Q: What surface of the target does this binder cover?

A: A patch of strands and neighbouring loops on a putative phosphotransferase system enzyme IICB component from Pseudomonadota, possibly just one domain of it. The 76-residue minibinder meets it with its first and third helices and an N-terminal loop.

Q: Here is the target: MTENIIGLHASLFDDDSGAPITHFVIAQYTIRTLNSPGSQAVLQGYVSQSAFQAGKRPLTSRVIDVPLVPPGGDVVQWLYELTPTVEGTDLYGSVPVTASV

And the starting binder: NNGGYLTDRERYERDLRMFDYIEVMSEGMPDERIKRRLLRERKETRKEYKRLFKEGKKFEAAVVMQRFWDKVEQAQ

Backbone model:
């Protein structure tokens, strides 16, 4: 498999500027194995994939709690796969954006 | 705690707002052929998006929006 998820596509809008925020990238994550096991991903939101690739600053961030501990393997890919499924978050229903690696 | 306020309804409304934003962007494009093409495709894509979403095919609807957004952004 040579396809990797490199971000999540969503349709959010920046409250201050009205600009669209459409490309989210995992900036960091935390895995908790004891005392409320689960995962937390911090995603940074950009106007677009092109803005992210051009080194523009993110407009926002989202903290997504996934109530599962990763089973092993590529944690970032796993988080990209699960984040769209977490109801009640701004990234629920987002679409994985892939690229060939 | 995931922030707790995005629902299918809110997601749907945000996607429709994105189609409105794309209309404004398309109307402002200087190349008349690109402008007409994007406005036509926006109308068609919005209709397909609504159909898929209402049929419960929410992931397919989101993919339709994502692919169209990529096309619109690249035309800028």
């Amino acid at each position: 498999m040579t396809e990797n998820i490199i971000g999540l596509h969503a349709s959010l809008f920046d409250d201050d500027s009205g600009a669209p925020i459409t490309h989210f990238v995992i900036a960091q994550y935390t895995i908790r194995t004891l005392n409320s096991p689960g995962s937390q991903a911090v995603l940074q939101g950009y106007v677009s994939q092109s803005a992210f690739q051009a080194g523009k600053r993110p407009l926002t961030s989202r903290v997504i709690d996934v109530p599962l501990v990763p089973p092993g393997g590529d944690v970032v890919q796993w988080l990209y796969e699960l984040t769209p499924t977490v109801e009640g978050t701004d990234l629920y229903g987002s679409v994985p954006v892939t690229a060939s690696v | 705690n995931n922030g707790g306020y995005l629902t299918d309804r809110e997601r749907y409304e945000r996607d429709l707002r994105m189609f409105d934003y794309i209309e404004v962007m398309s109307e402002g494009m200087p190349d008349e052929r690109i402008k007409r093409r994007l406005l036509r495709e926006r109308k068609e894509t919005r209709k397909e998006y609504k159909r898929l979403f209402k049929e419960g095919k929410k992931f397919e609807a989101a993919v339709v929006m994502q692919r169209f957004w990529d096309k619109v952004e690249q035309a800028q």

How are mutations judged?

A: Each design is compared with the parent, the best design so far. All structures and binding changes are computed, with no measurement to confirm them.

Q: Would a design with N2->H, A62->R and Q66->T be preferred over the starting binder?

A: No, the parent is predicted to bind better. Its Q66 rests against target H9, while N2 and A62 only graze the target. The mutant has no reliable placement, and no single mutation can be blamed.

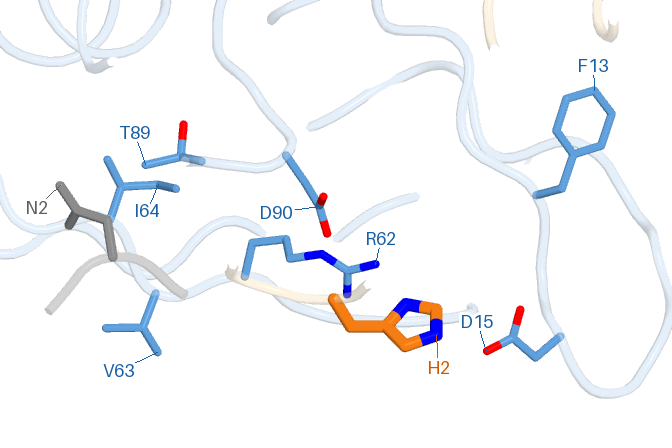
Binder N2->H near target F13, D15 and T89, with the old side chain gray, the new one orange and target residues blue. The close-ups each come from a single predicted structure, whose polar contacts are dashed; the discussion ignores those that don't recur across predictions.

Q: Is the combination G3->R, Y21->F and E73->W deleterious to binding?

A: Yes, it is predicted to be. In the parent, Y21 lies against target P20, E73 hydrogen-bonds to target S48, and G3 hardly reaches the target. The mutant's position is uncertain, leaving the cause open.

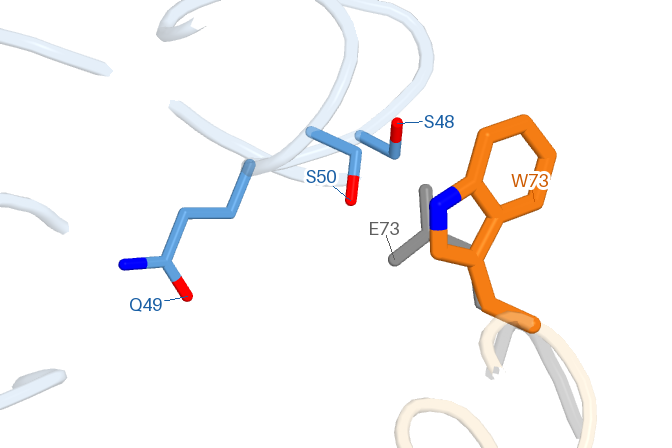
Binder E73->W, overlaid on the parent's pose, near target S48, Q49 and S50.

Q: Is M65->L harmful or helpful to the complex?

A: Very helpful in the prediction, and this design becomes the parent. On the third helix, methionine skims target H9 and S11, and leucine skims only S11. Binder W69 gains contact with target P20. Leucine may settle the helix better, but these small contact changes hardly explain so large a gain.

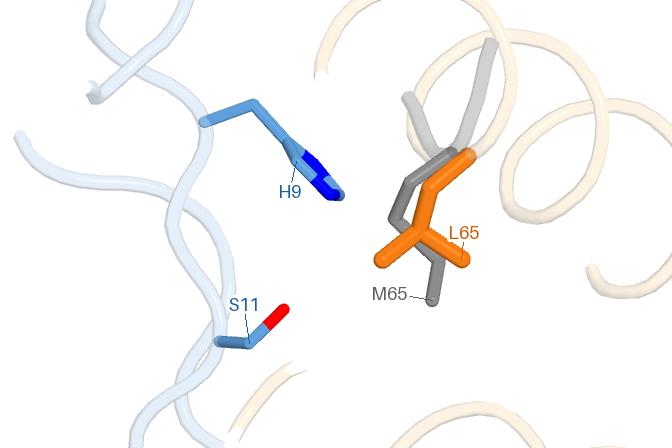
Binder M65->L beside target H9 and S11.

Q: If the binder carried D70->Y, would binding get stronger?

A: No, it is expected to weaken sharply. Binder D70, on the third helix, has no lasting target contact, and the tyrosine design cannot be placed reliably, so contacts offer no explanation.

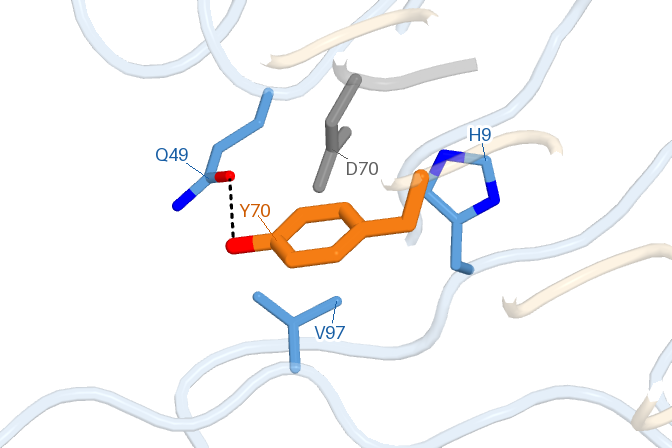
Binder D70->Y near target H9, Q49 and V97.

Q: Following Q66->N, how does the binder compare with the parent?

A: Its predicted binding is far worse. The glutamine lies against target H9 and V95. Asparagine is one carbon shorter and may not reach them in this arrangement, though the mutant's placement is too uncertain to tell.

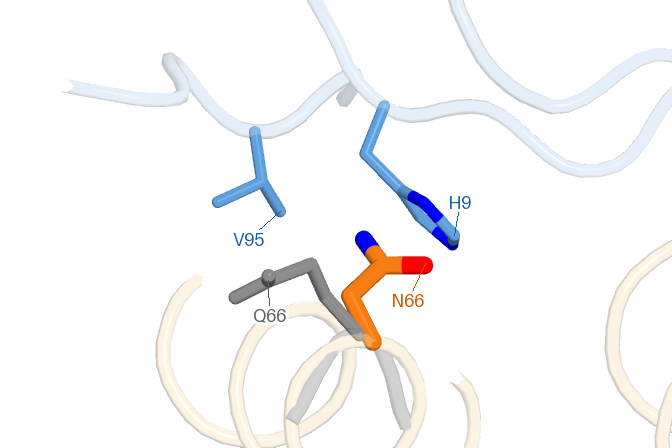
Binder Q66->N, overlaid on the parent's pose, near target H9 and V95.

Q: Would a design combining Q66->N, W69->H and D70->Y be preferred?

A: Yes, it is predicted to bind better and becomes the parent. The binder shifts on the target. Its N66 now touches target A10 and V95, and hydrogen-bonds to the S11 side chain and the S11 and G93 backbones. Where W69 covered target H9, P20 and T22, H69 hydrogen-bonds to target H9 and S11 and still touches T22. Binder Y70 lies against target H9 and V97, its backbone bonding to H9. Binder D15 loses its bond to target S11, while R11 gains bonds to the target's G88 and T89 backbones.

Two of these mutations hurt badly alone, so their value depends on context. The smaller histidine may allow a fit that suits them, but no design isolates it.

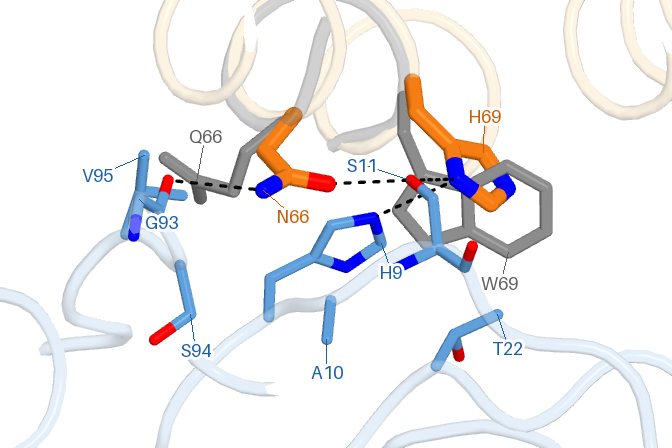
Binder W69->H and Q66->N among target H9, A10, S11, T22, G93 and V95.

Q: Is M18->E deleterious?

A: Yes, severely, by prediction. This first-helix methionine covers target S11, L12 and F13, whereas glutamate keeps only S11. Binder R17 and Y21 also lose contact with target F13 and P20, respectively. A charge probably suits this largely nonpolar patch poorly.

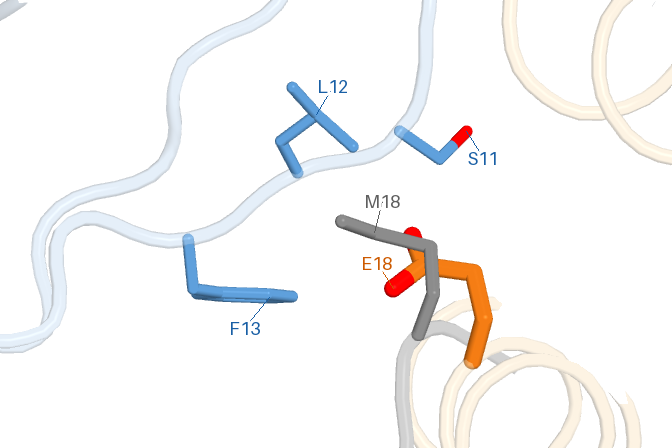
Binder M18->E beside target S11, L12 and F13.

Q: Does E73->Q harm or help the complex?

A: It helps in the model and is carried forward. Both side chains hydrogen-bond to target T22 from the third helix, though glutamine gives up packing against target H9 and T22. A neutral amide may cost less to draw out of water, but the contacts alone do not explain the gain.

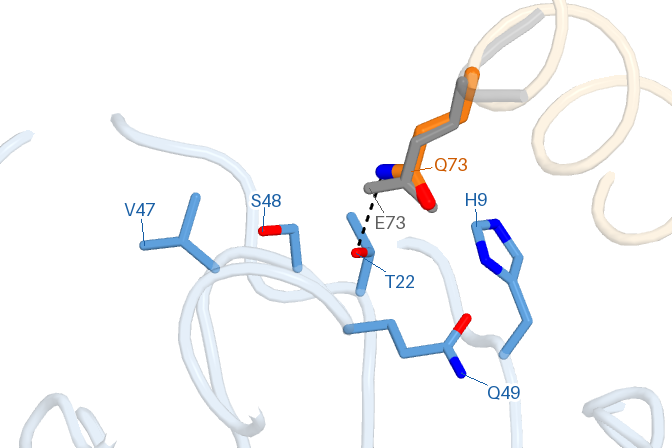
Binder E73->Q near target H9, T22 and S48.

Q: Would N1->Y strengthen binding?

A: No, predicted binding stays about the same, and the parent is kept. The binder's first residue loses its backbone hydrogen bond to target D15, and the tyrosine merely brushes target V63. A new backbone bond between binder G4 and target D90 may compensate.

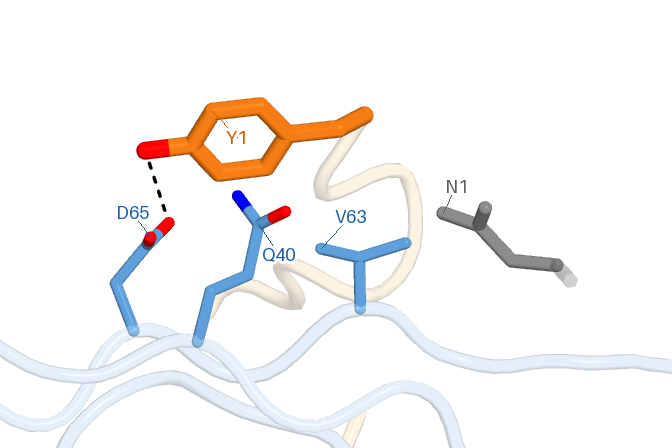
Binder N1->Y near target Q40, V63 and D65.

Q: How does the binder compare after H69->L?

A: It is predicted to bind far worse. Leucine still touches target H9, S11 and T22, but cannot make histidine's hydrogen bonds to H9 and S11. Filling the space is apparently not enough on this polar patch.

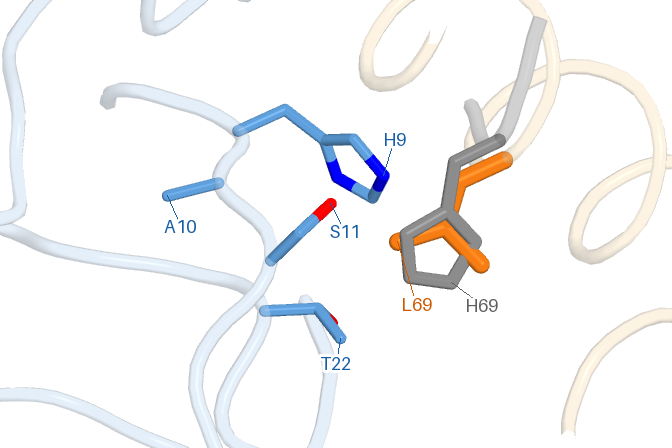
Binder H69->L beside target H9, S11 and T22.

Q: Would N1->V, R14->L and F59->V together be preferred over the parent?

A: No, the prediction favors the parent. Binder L14 keeps contact with target F13 but loses arginine's salt bridge to target D90. V1 drops the bond to target D15, and V59 keeps target Y92 but loses G93. Any of these losses could matter, despite new contacts from the binder's N-terminal loop.

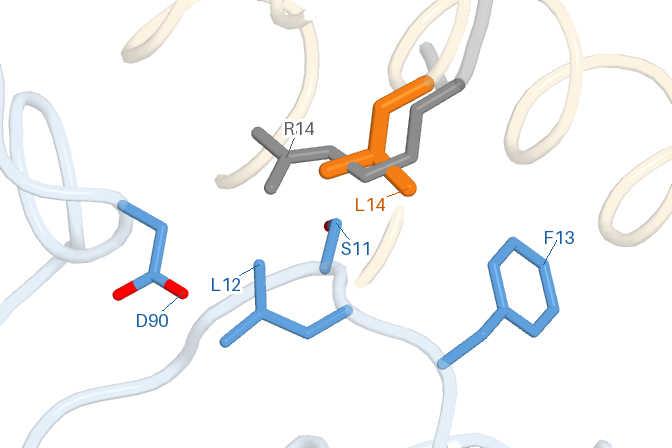
Binder R14->L near target S11, F13 and D90.

Q: Is M18->Q deleterious?

A: Yes, the computed loss is large. Glutamine retains target S11 and F13 but not L12, and binder R17 leaves target F13. Since a neutral amide also fares badly, this site seems to need a nonpolar side chain.

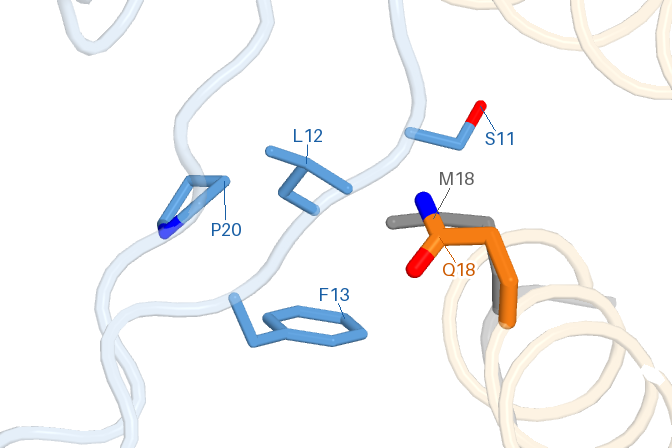
Binder M18->Q near target S11, L12, F13 and P20.

Q: Is L65->I harmful or helpful?

A: Harmful, the prediction says. Leucine sits against target S11 in the current parent. Isoleucine makes no stable target contact, and binder N66 loses contact with target V95. Branching next to the backbone may fit this helical position less well.

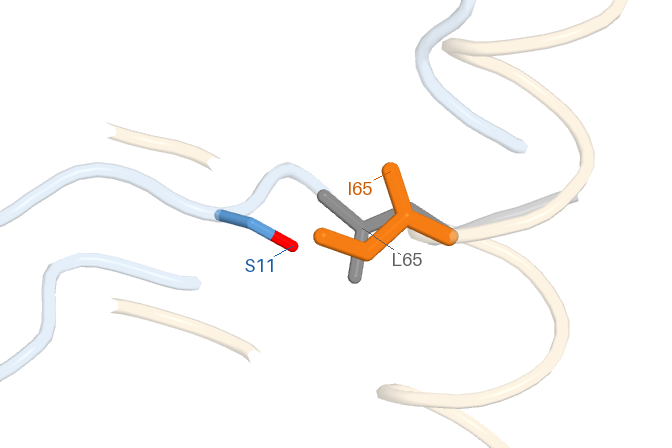
Binder L65->I beside target S11.

Q: With N66->S, would binding get stronger?

A: No, it is expected to weaken. Serine keeps the hydrogen bond to the target's G93 backbone but loses the bonds to target S11 and the packing against A10 and V95. It is probably too short to bridge both sides.

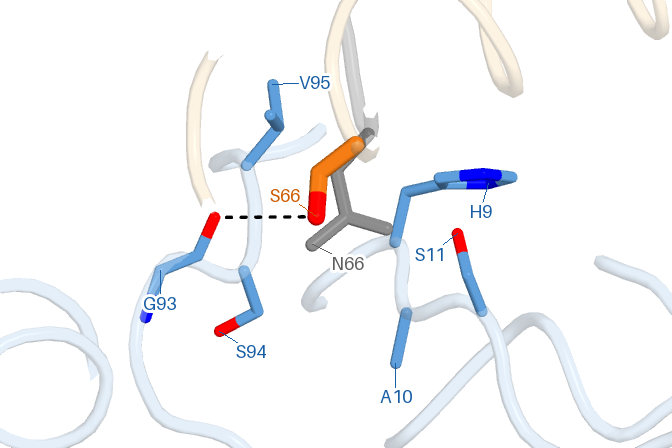
Binder N66->S among target A10, S11, G93 and V95.

Q: Following F59->M, how does the binder compare?

A: Its modelled binding is comparable, so the parent stays. Phenylalanine contacts target Y92 and G93, while methionine contacts target T85 and Y92. Either large nonpolar side chain appears to serve.

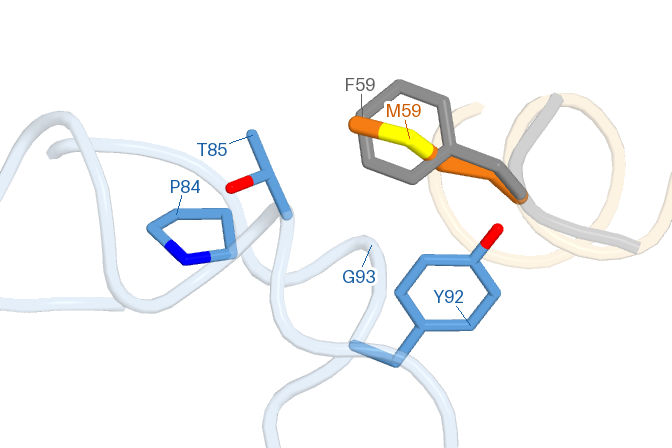
Binder F59->M near target T85, Y92 and G93.

Q: Would a design with Y12->F, Y70->H and Q73->E be preferred?

A: No, neither is predicted to bind better, and the parent remains. Binder position 12 makes no steady contact either way. H70 preserves tyrosine's contacts with target H9 and V97, and E73 hydrogen-bonds to target H9 and T22. Individual effects could be offsetting one another.

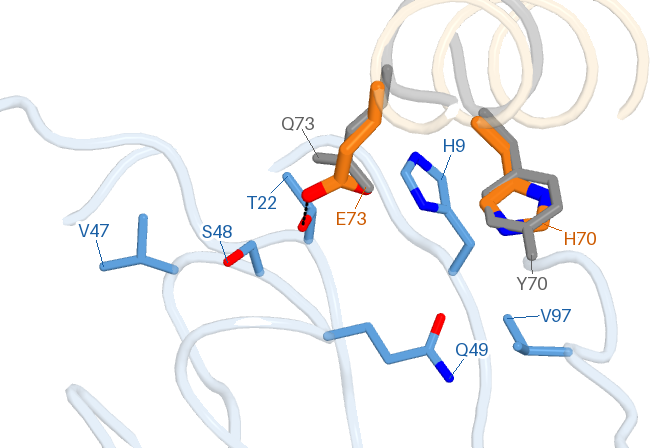
Binder Q73->E and Y70->H near target H9, T22 and V97.

Q: Which design is best overall?

A: The one carrying M65->L, Q66->N, W69->H, D70->Y and E73->Q, predicted to bind far better than the start, with a confidently modelled interface: NNGGYLTDRERYERDLRMFDYIEVMSEGMPDERIKRRLLRERKETRKEYKRLFKEGKKFEAAVVLNRFHYKVQQAQ

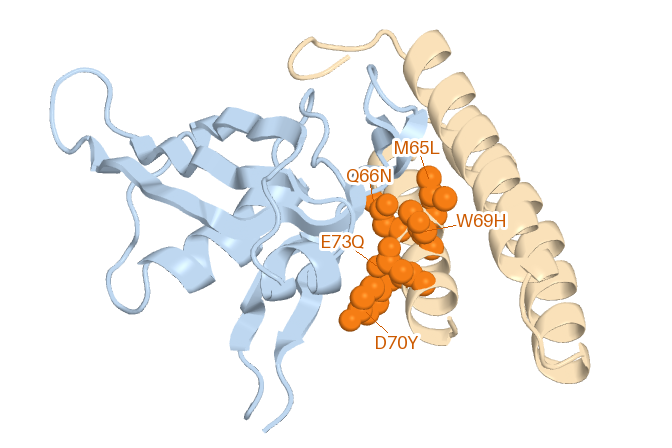
The final complex, with the target pale blue, the binder pale orange and side chains that differ from the start as orange spheres.

Q: What does this target want from a binder?

A: The predictions favor a third helix rich in hydrogen bonds, with N66 bridging target S11 and G93, H69 bonding to target H9 and S11, and Q73 reaching target T22. They favor leucine at binder position 65 and, alongside N66 and H69, a ring at 70 against target H9 and V97. On the first helix, they favor nonpolar M18 over target L12 and F13. Binder R14's salt bridge to target D90 may also contribute, and position 59 accepts phenylalanine or methionine.

They argue against glutamate or glutamine at binder position 18, isoleucine at 65, serine at 66, leucine at 69, and introducing N66 or Y70 alone.